Target: tail assembly chaperone from Actinomycetes.

Target sequence: MSTENTGYAQFDDLLTPVADVTEDVDLGNGRRVKVRGLTRYELILSGKGTDDATLVERRNLSTCLVEPKLTLAQAERWQKASTPDVIAKVTNAIRRLSGLAEGAAKSDVPGDGDDGS

Starting binder: DKKKLKKLFKEFLTKFEKEFGKEPDDDFEFYLLNDLETIYEQYEEEKKNEGNSEEIFEELMELFKEEFKLSDEDSRKYAIKFYKKYFLNN

This is the structural model for those sequences.
Amino acid sequence: MSTENTGYAQFDDLLTPVADVTEDVDLGNGRRVKVRGLTRYELILSGKGTDDATLVERRNLSTCLVEPKLTLAQAERWQKASTPDVIAKVTNAIRRLSGLAEGAAKSDVPGDGDDGS
Amino acid sequence: DKKKLKKLFKEFLTKFEKEFGKEPDDDFEFYLLNDLETIYEQYEEEKKNEGNSEEIFEELMELFKEEFKLSDEDSRKYAIKFYKKYFLNN
């Protein structure tokens, strides 16, 4: 089937940046944004010094939006103005690009509430 | 340009450390650099379109006020200093 070959990474193989992989996300209003995933370092930083999930989300939006680029304050204004489904489209894409989308294939069964957040 | 902006911001952070006797945390520096770069890009766009720079200055004031936990007077002072040195022509 397959020949025995190297499957082991060299150091340079480990340094592939996530910033090279982007995704356009349709916001549902005829507009789209471009996002990238978080690096491991950026993920750790997003939760540093805080237990506030809203701030963590804000940090991830600010870090990962490639187009348009937003400050933290602008991301906060967006969080306050947006319906949850629009932001979720963006944060779901960020999670997917970051390799964090576990259980996405499991859908809620009818009769289930919103308990997974 | 982005490299130049990062260098200018690092110079500012060095002065911050001296004036406040505090070394910034990694998360503080990361998000502050990102915000400053974003505001600069917005300033460049407004300048290119001959738009109003007042909103850009207000964003810069709010950034200094929130991130450095400064009074309104101190935030204005540092925002003016930063804007004049790095945005206008100094």

Binding was never measured; every structure and outcome here is a computed prediction.

## Mutant 1

Carrying D26->S, Y31->F, D35->N and E41->S in helix 2, the binder was predicted to bind far worse than the current lead, the starting design. Y31 had hydrogen-bonded to the backbone of target S46, and D35 to that of target L72. Phenylalanine lacks tyrosine's hydroxyl, which may have mattered, but the mutant could not be placed reliably and no single mutation could be blamed.

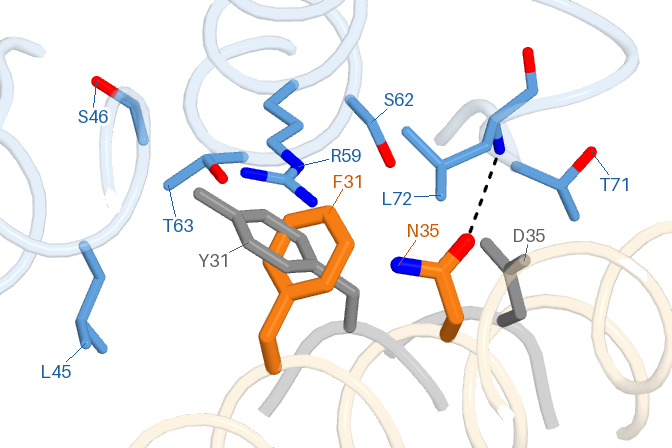
Y31->F and D35->N near target S46, R59 and L72, with old side chains gray, new ones orange and target residues blue. The close-ups each come from a single predicted structure, whose polar contacts are dashed; the text follows the consensus of the predictions, so the two can differ.

## Mutant 2

The mutations were F30->W, Y31->E, D35->L and E37->N in helix 2; the modelled hold on the target was far looser. F30 had rested against target E42, L45 and T63, while E37 had no lasting contact. No dependable complex emerged, perhaps because glutamate removed the ring at 31 and leucine the polar group at 35.

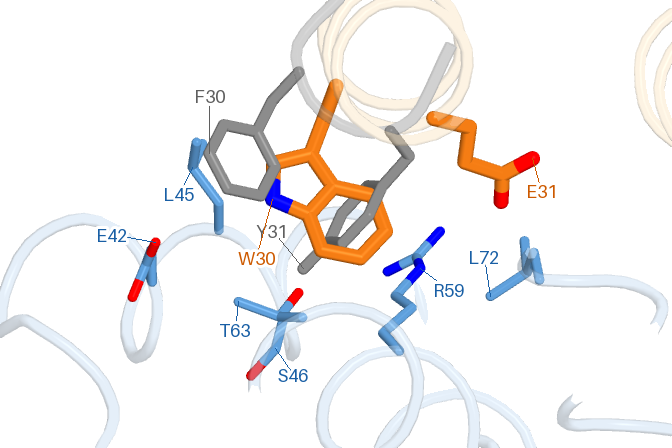
Y31->E and F30->W beside target E42, L45, R59 and T63.

## Mutant 3

With Y31->S introduced alone, predicted affinity fell sharply. Besides bonding to target S46, the tyrosine had lain against target R59 and L72. Serine keeps a hydroxyl but was probably too short to reach these partners, and the binder lost its defined position.

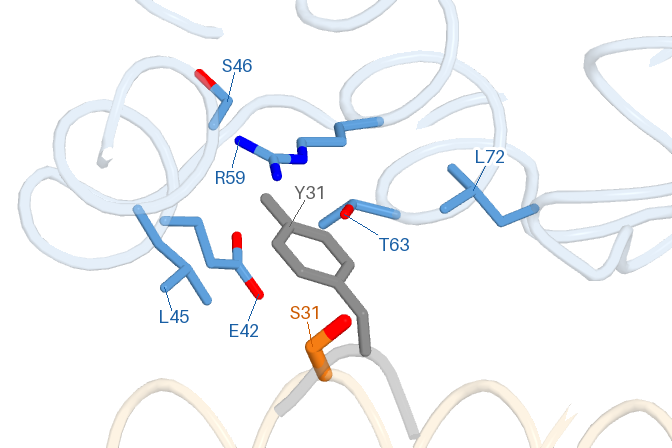
Y31->S among target S46, R59 and L72.

## Mutant 4

As a result of T38->W in helix 2, computed affinity decreased greatly. Threonine had fitted against target K69, L70 and T71, hydrogen-bonding to the lysine; tryptophan only leaned on K69. Binder E41 gained a salt bridge to that lysine, but binder N34 and Q42 lost their hydrogen bonds to target S62 and Q74, suggesting that the bulky ring displaced the helix.

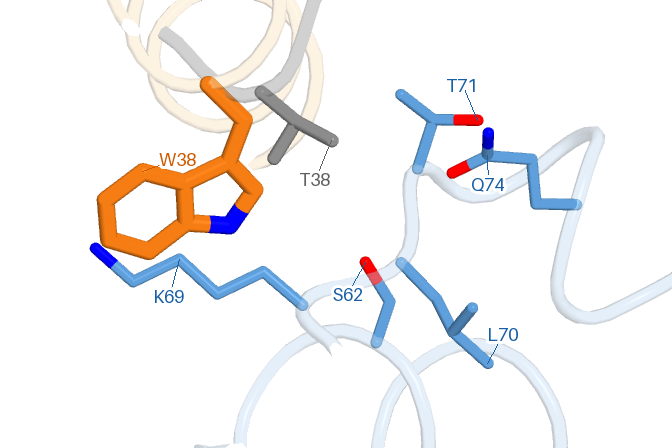
T38->W with target K69, L70 and T71.

## Mutant 5

Bearing D26->E, Y31->G, E41->P and Q42->E, the binder was expected to bind much more weakly than the current lead. Its placement was uncertain. Glycine removed the ring that had met target R59 and L72, and both glycine and proline could have destabilized helix 2.

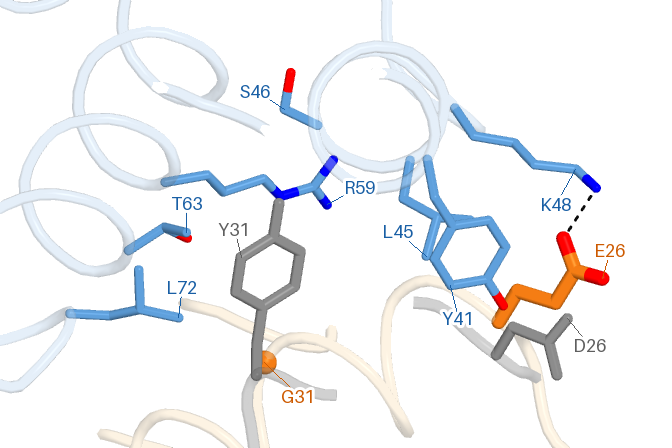
Y31->G and D26->E near target Y41, K48, R59 and L72.

## Mutant 6

The mutations were D27->T and D35->L in helix 2, plus E59->D and E67->D in helix 3; the predicted grip was far looser. Binder D27 had formed a salt bridge with target R59, and binder E59 with target R77. Neutral threonine and shorter aspartate might have broken these pairs, though no trustworthy complex showed it.

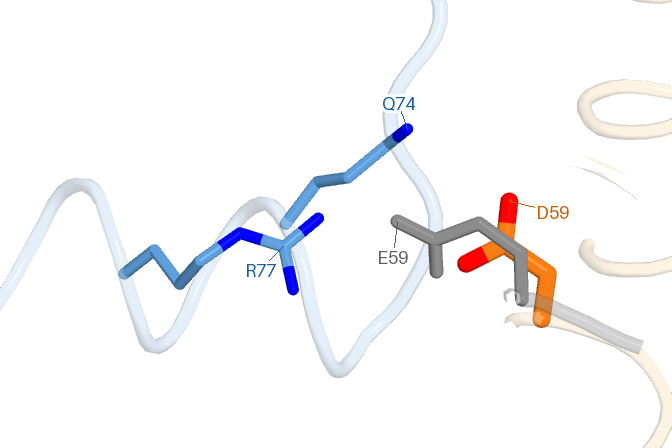
E59->D, overlaid on the earlier design's pose, beside target Q74 and R77.

## Mutant 7

With D26->N, D27->F, F30->W and I39->V in helix 2, modelled affinity dropped steeply. F27 lay against target L45, K48 and R59 but could not replace aspartate's salt bridge. W30 exchanged target T63 for Y41, and the smaller V39 only grazed target T71. The lost charge pair and thinner packing were both plausible causes.

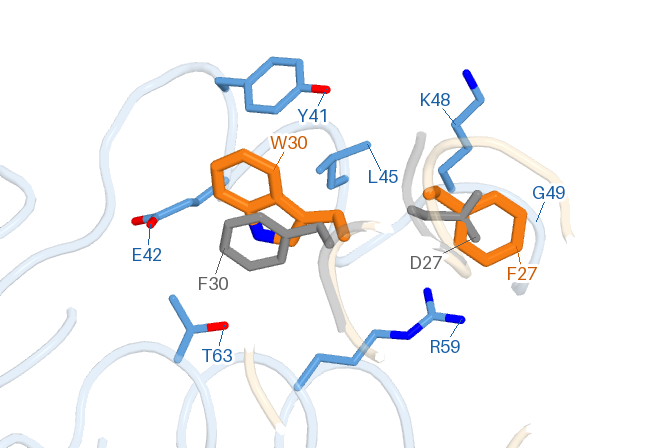
F30->W and D27->F among target Y41, L45, K48 and R59.

## Mutant 8

Following D26->T, F30->R, T38->V and Q42->F, predicted affinity decreased greatly. No clear binding arrangement was found. Arginine put a charge where a ring had met target L45, while V38 and F42 lacked the polar groups that had bonded to target K69 and Q74. Any of these could have contributed.

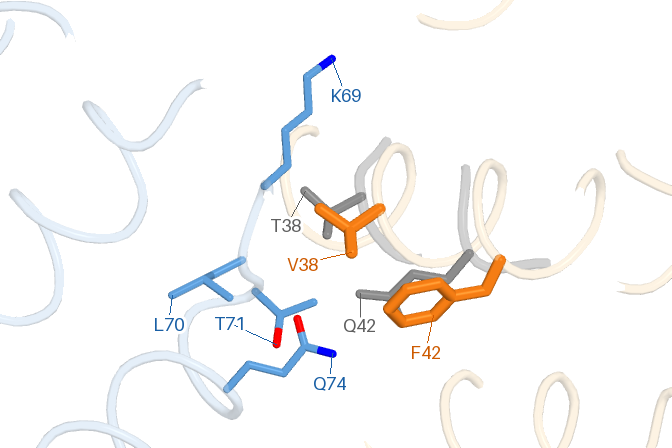
T38->V and Q42->F near target K69, T71 and Q74.

## Mutant 9

Carrying N34->T in helix 2, the binder was predicted to bind much like the current lead. Asparagine had hydrogen-bonded to target S62 and K69, whereas threonine made no persistent contact. New salt bridges, from binder E41 to target K69 and binder E62 to target R77, may have compensated. The mutation was not kept.

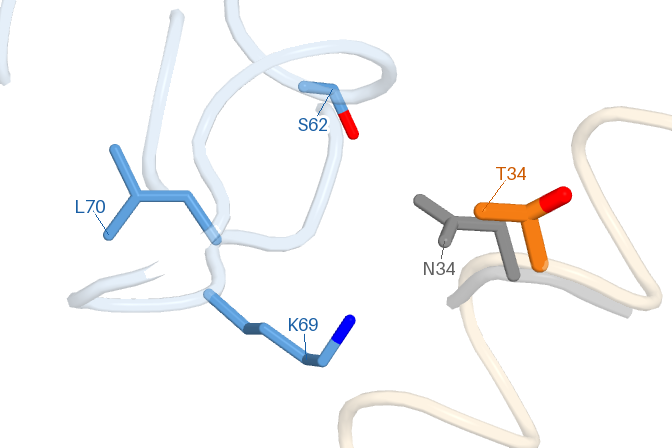
N34->T beside target S62, K69 and L70.

## Mutant 10

The mutations were Y31->W, D35->E, E41->D and E59->W; the computed hold was much weaker. The binder had no reliable position. Tryptophan at 31 and glutamate at 35 may have been too large beside target L72, and W59 lacked the charge to pair with target R77.

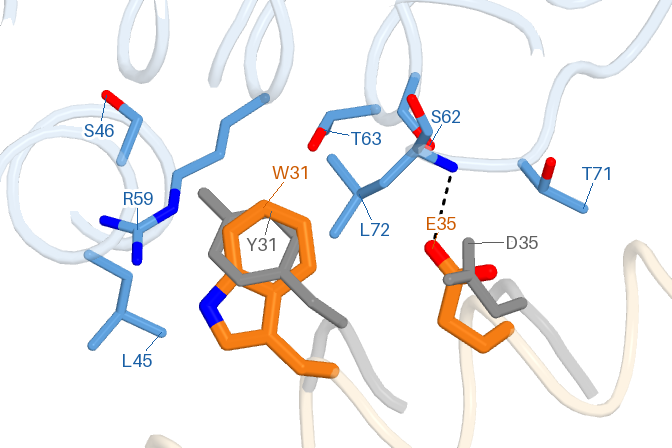
Y31->W and D35->E near target S46, R59, T71 and L72.

## Mutant 11

With E58->K introduced in helix 3, predicted affinity rose. Neither side chain touched the target consistently, so direct contacts did not explain the gain. Reversing a charge on this acidic helix may have eased repulsion within the binder. This mutant became the current lead, and K58 was carried forward.

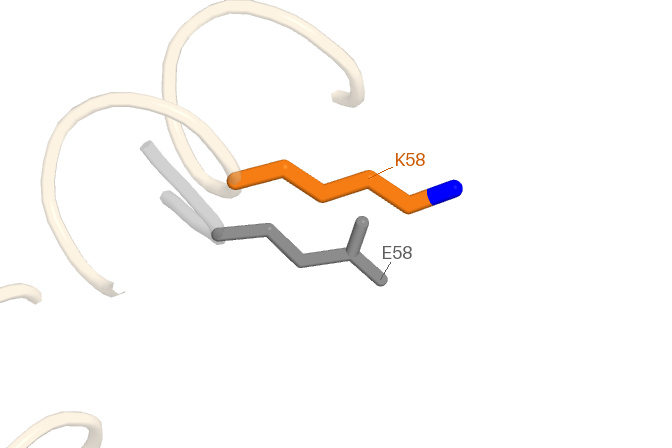
E58->K, with no target residue near enough to draw.

## Mutant 12

After N34->Q, modelled affinity held about level. In the current lead, N34 had hydrogen-bonded to target S62. The longer glutamine kept that bond and also reached target T63, bonding and packing there. The added contacts brought no evident benefit, and the lead was unchanged.

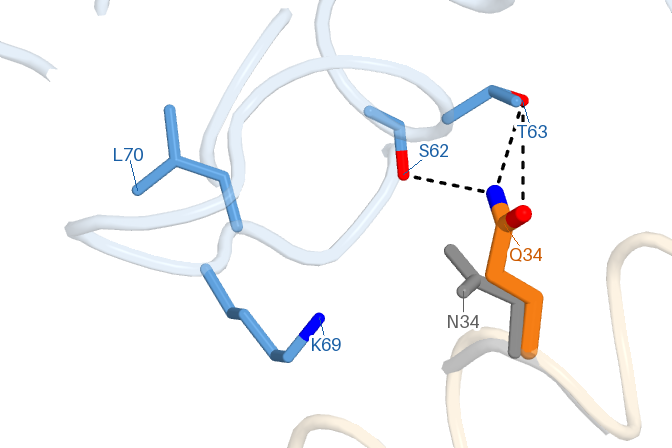
N34->Q with target S62, T63 and K69.

## Mutant 13

Carrying D27->I, T38->Q, E41->Q and E59->N, the binder was predicted to bind far worse than the current lead. I27 and N59 gave up the salt bridges to target R59 and R77, and Q38 no longer met target T71, although Q41 still touched target K69. Removing acids from a site lined with basic residues probably contributed.

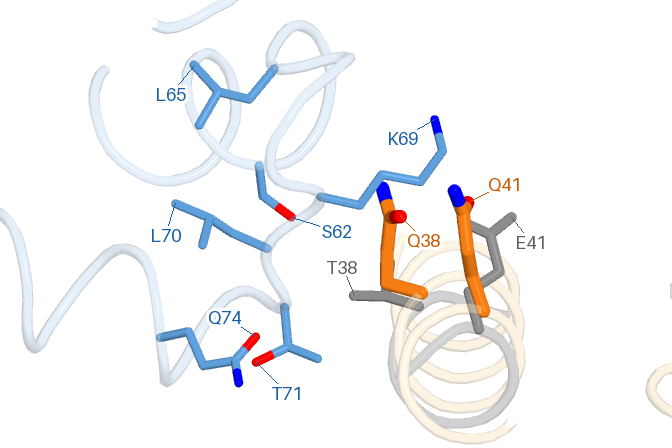
T38->Q and E41->Q beside target K69, L70 and T71.

## Mutant 14

The mutations were N34->E, E41->Q, Q42->V and E59->Q; the expected hold was looser. E34 bonded to target T63 but sat near the like charge of target E42. V42 lost glutamine's hydrogen bonds to target Q74 and the K69 backbone, and Q59 lost the bridge to target R77. Their separate costs were unresolved.

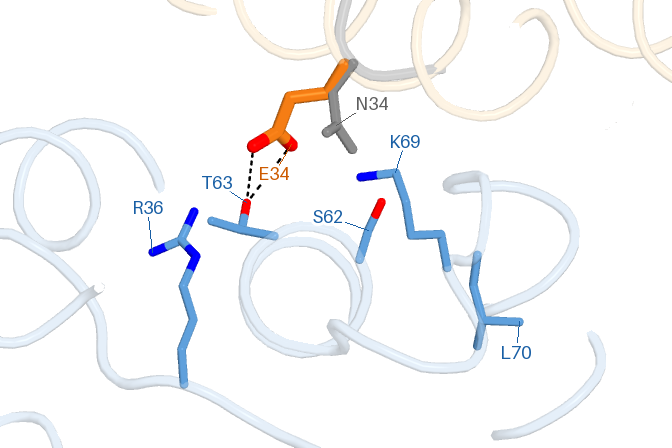
N34->E near target R36, S62 and T63.

## Mutant 15

With Y31->I, N34->D, E41->L and Q42->H introduced, computed affinity fell sharply. Isoleucine merely brushed target L45 and R59 and made no bond to S46. Binder D34 and D27 gained salt bridges to target K69 and K48, but those to target R59 and R77 disappeared. The new pairs apparently could not offset the losses.

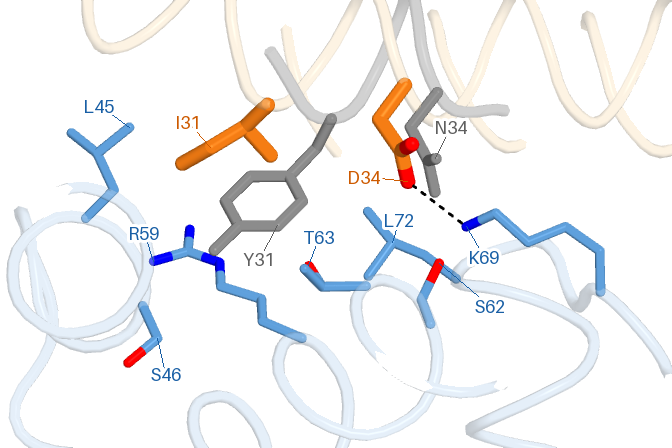
Y31->I and N34->D among target S46, R59, S62 and K69.

## Mutant 16

As a result of N34->Q, I39->L and E45->A in helix 2 and S53->V in helix 3, predicted affinity increased. Q34 again added contact with target T63, L39 rested on target T71 as isoleucine had, and binder positions 45 and 53 still made no lasting contact. Since N34->Q alone had been neutral, the gain probably involved the other mutations, perhaps through alanine's preference for helices; the contacts did not settle it. All four entered the current lead.

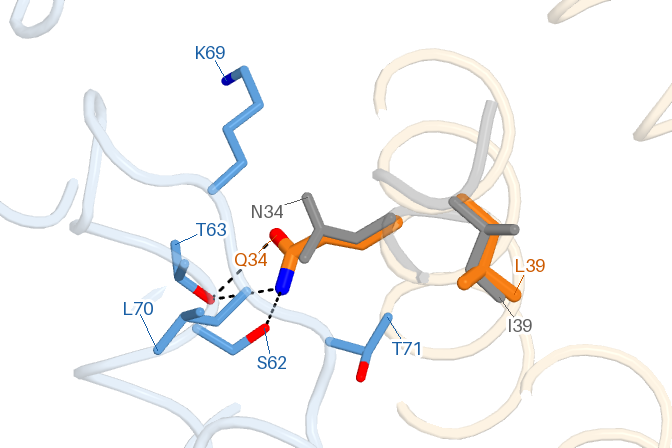
N34->Q and I39->L with target S62, T63 and T71.

## Mutant 17

Bearing D27->E, F30->I, Y31->D and E59->T, the binder was expected to bind far worse than the current lead. It could not be positioned with confidence. Losing both rings that had covered target L45, along with the acid that had paired with target R77, was a likely reason.

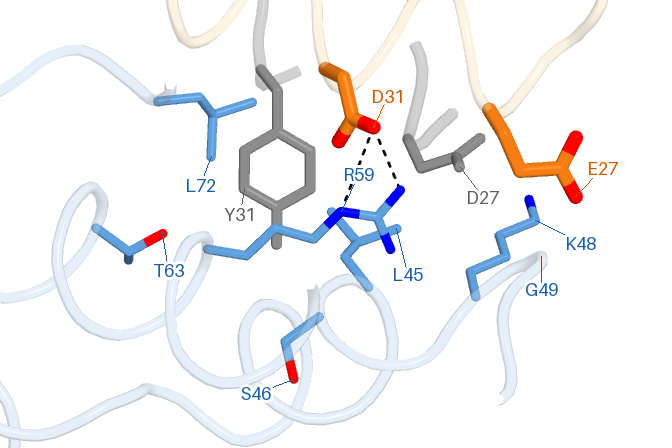
Y31->D and D27->E near target L45, S46, K48 and R59.

## The final design and what the predictions favored

The best design was mutant 16, carrying N34->Q, I39->L, E45->A, S53->V and E58->K. It was predicted to bind far better than the start, through a confidently modelled interface.

Final binder: DKKKLKKLFKEFLTKFEKEFGKEPDDDFEFYLLQDLETLYEQYEAEKKNEGNVEEIFKELMELFKEEFKLSDEDSRKYAIKFYKKYFLNN

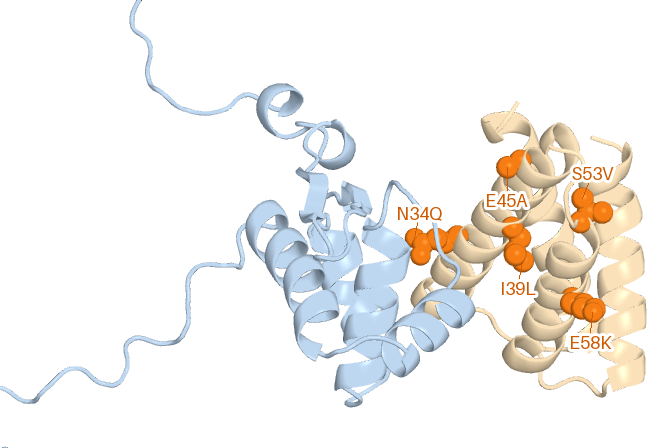
The final complex, with the target pale blue, the binder pale orange and side chains that differ from the start as orange spheres.

The predictions favored an interface carried by binder helix 2, with tyrosine at 31 lying against target L45, R59 and L72 and bonding to the S46 backbone. Every mutant that replaced it fared far worse, although only serine was tried alone. Position 38 suited a compact threonine against target K69, L70 and T71; tryptophan there was enough to cause a large predicted loss.

The favored design also kept acids at binder 26, 27 and 59, paired with target K48, R59 and R77, respectively. Its F30 ring covered target E42 and L45, D35 bonded to the backbone of target L72, aliphatic L39 met target T71, and Q42 bonded to target K69 and Q74. These preferences were less certain, because those positions changed only in combinations.

Position 34 accepted asparagine, threonine or glutamine, and both improvements included mutations away from the contacts. Overall, the predictions favored preserving the aromatic and acidic face while exploring around it, and avoiding the loss of Y31, bulk at 38, removal of the arginine salt bridges and, more tentatively, an acid near target E42.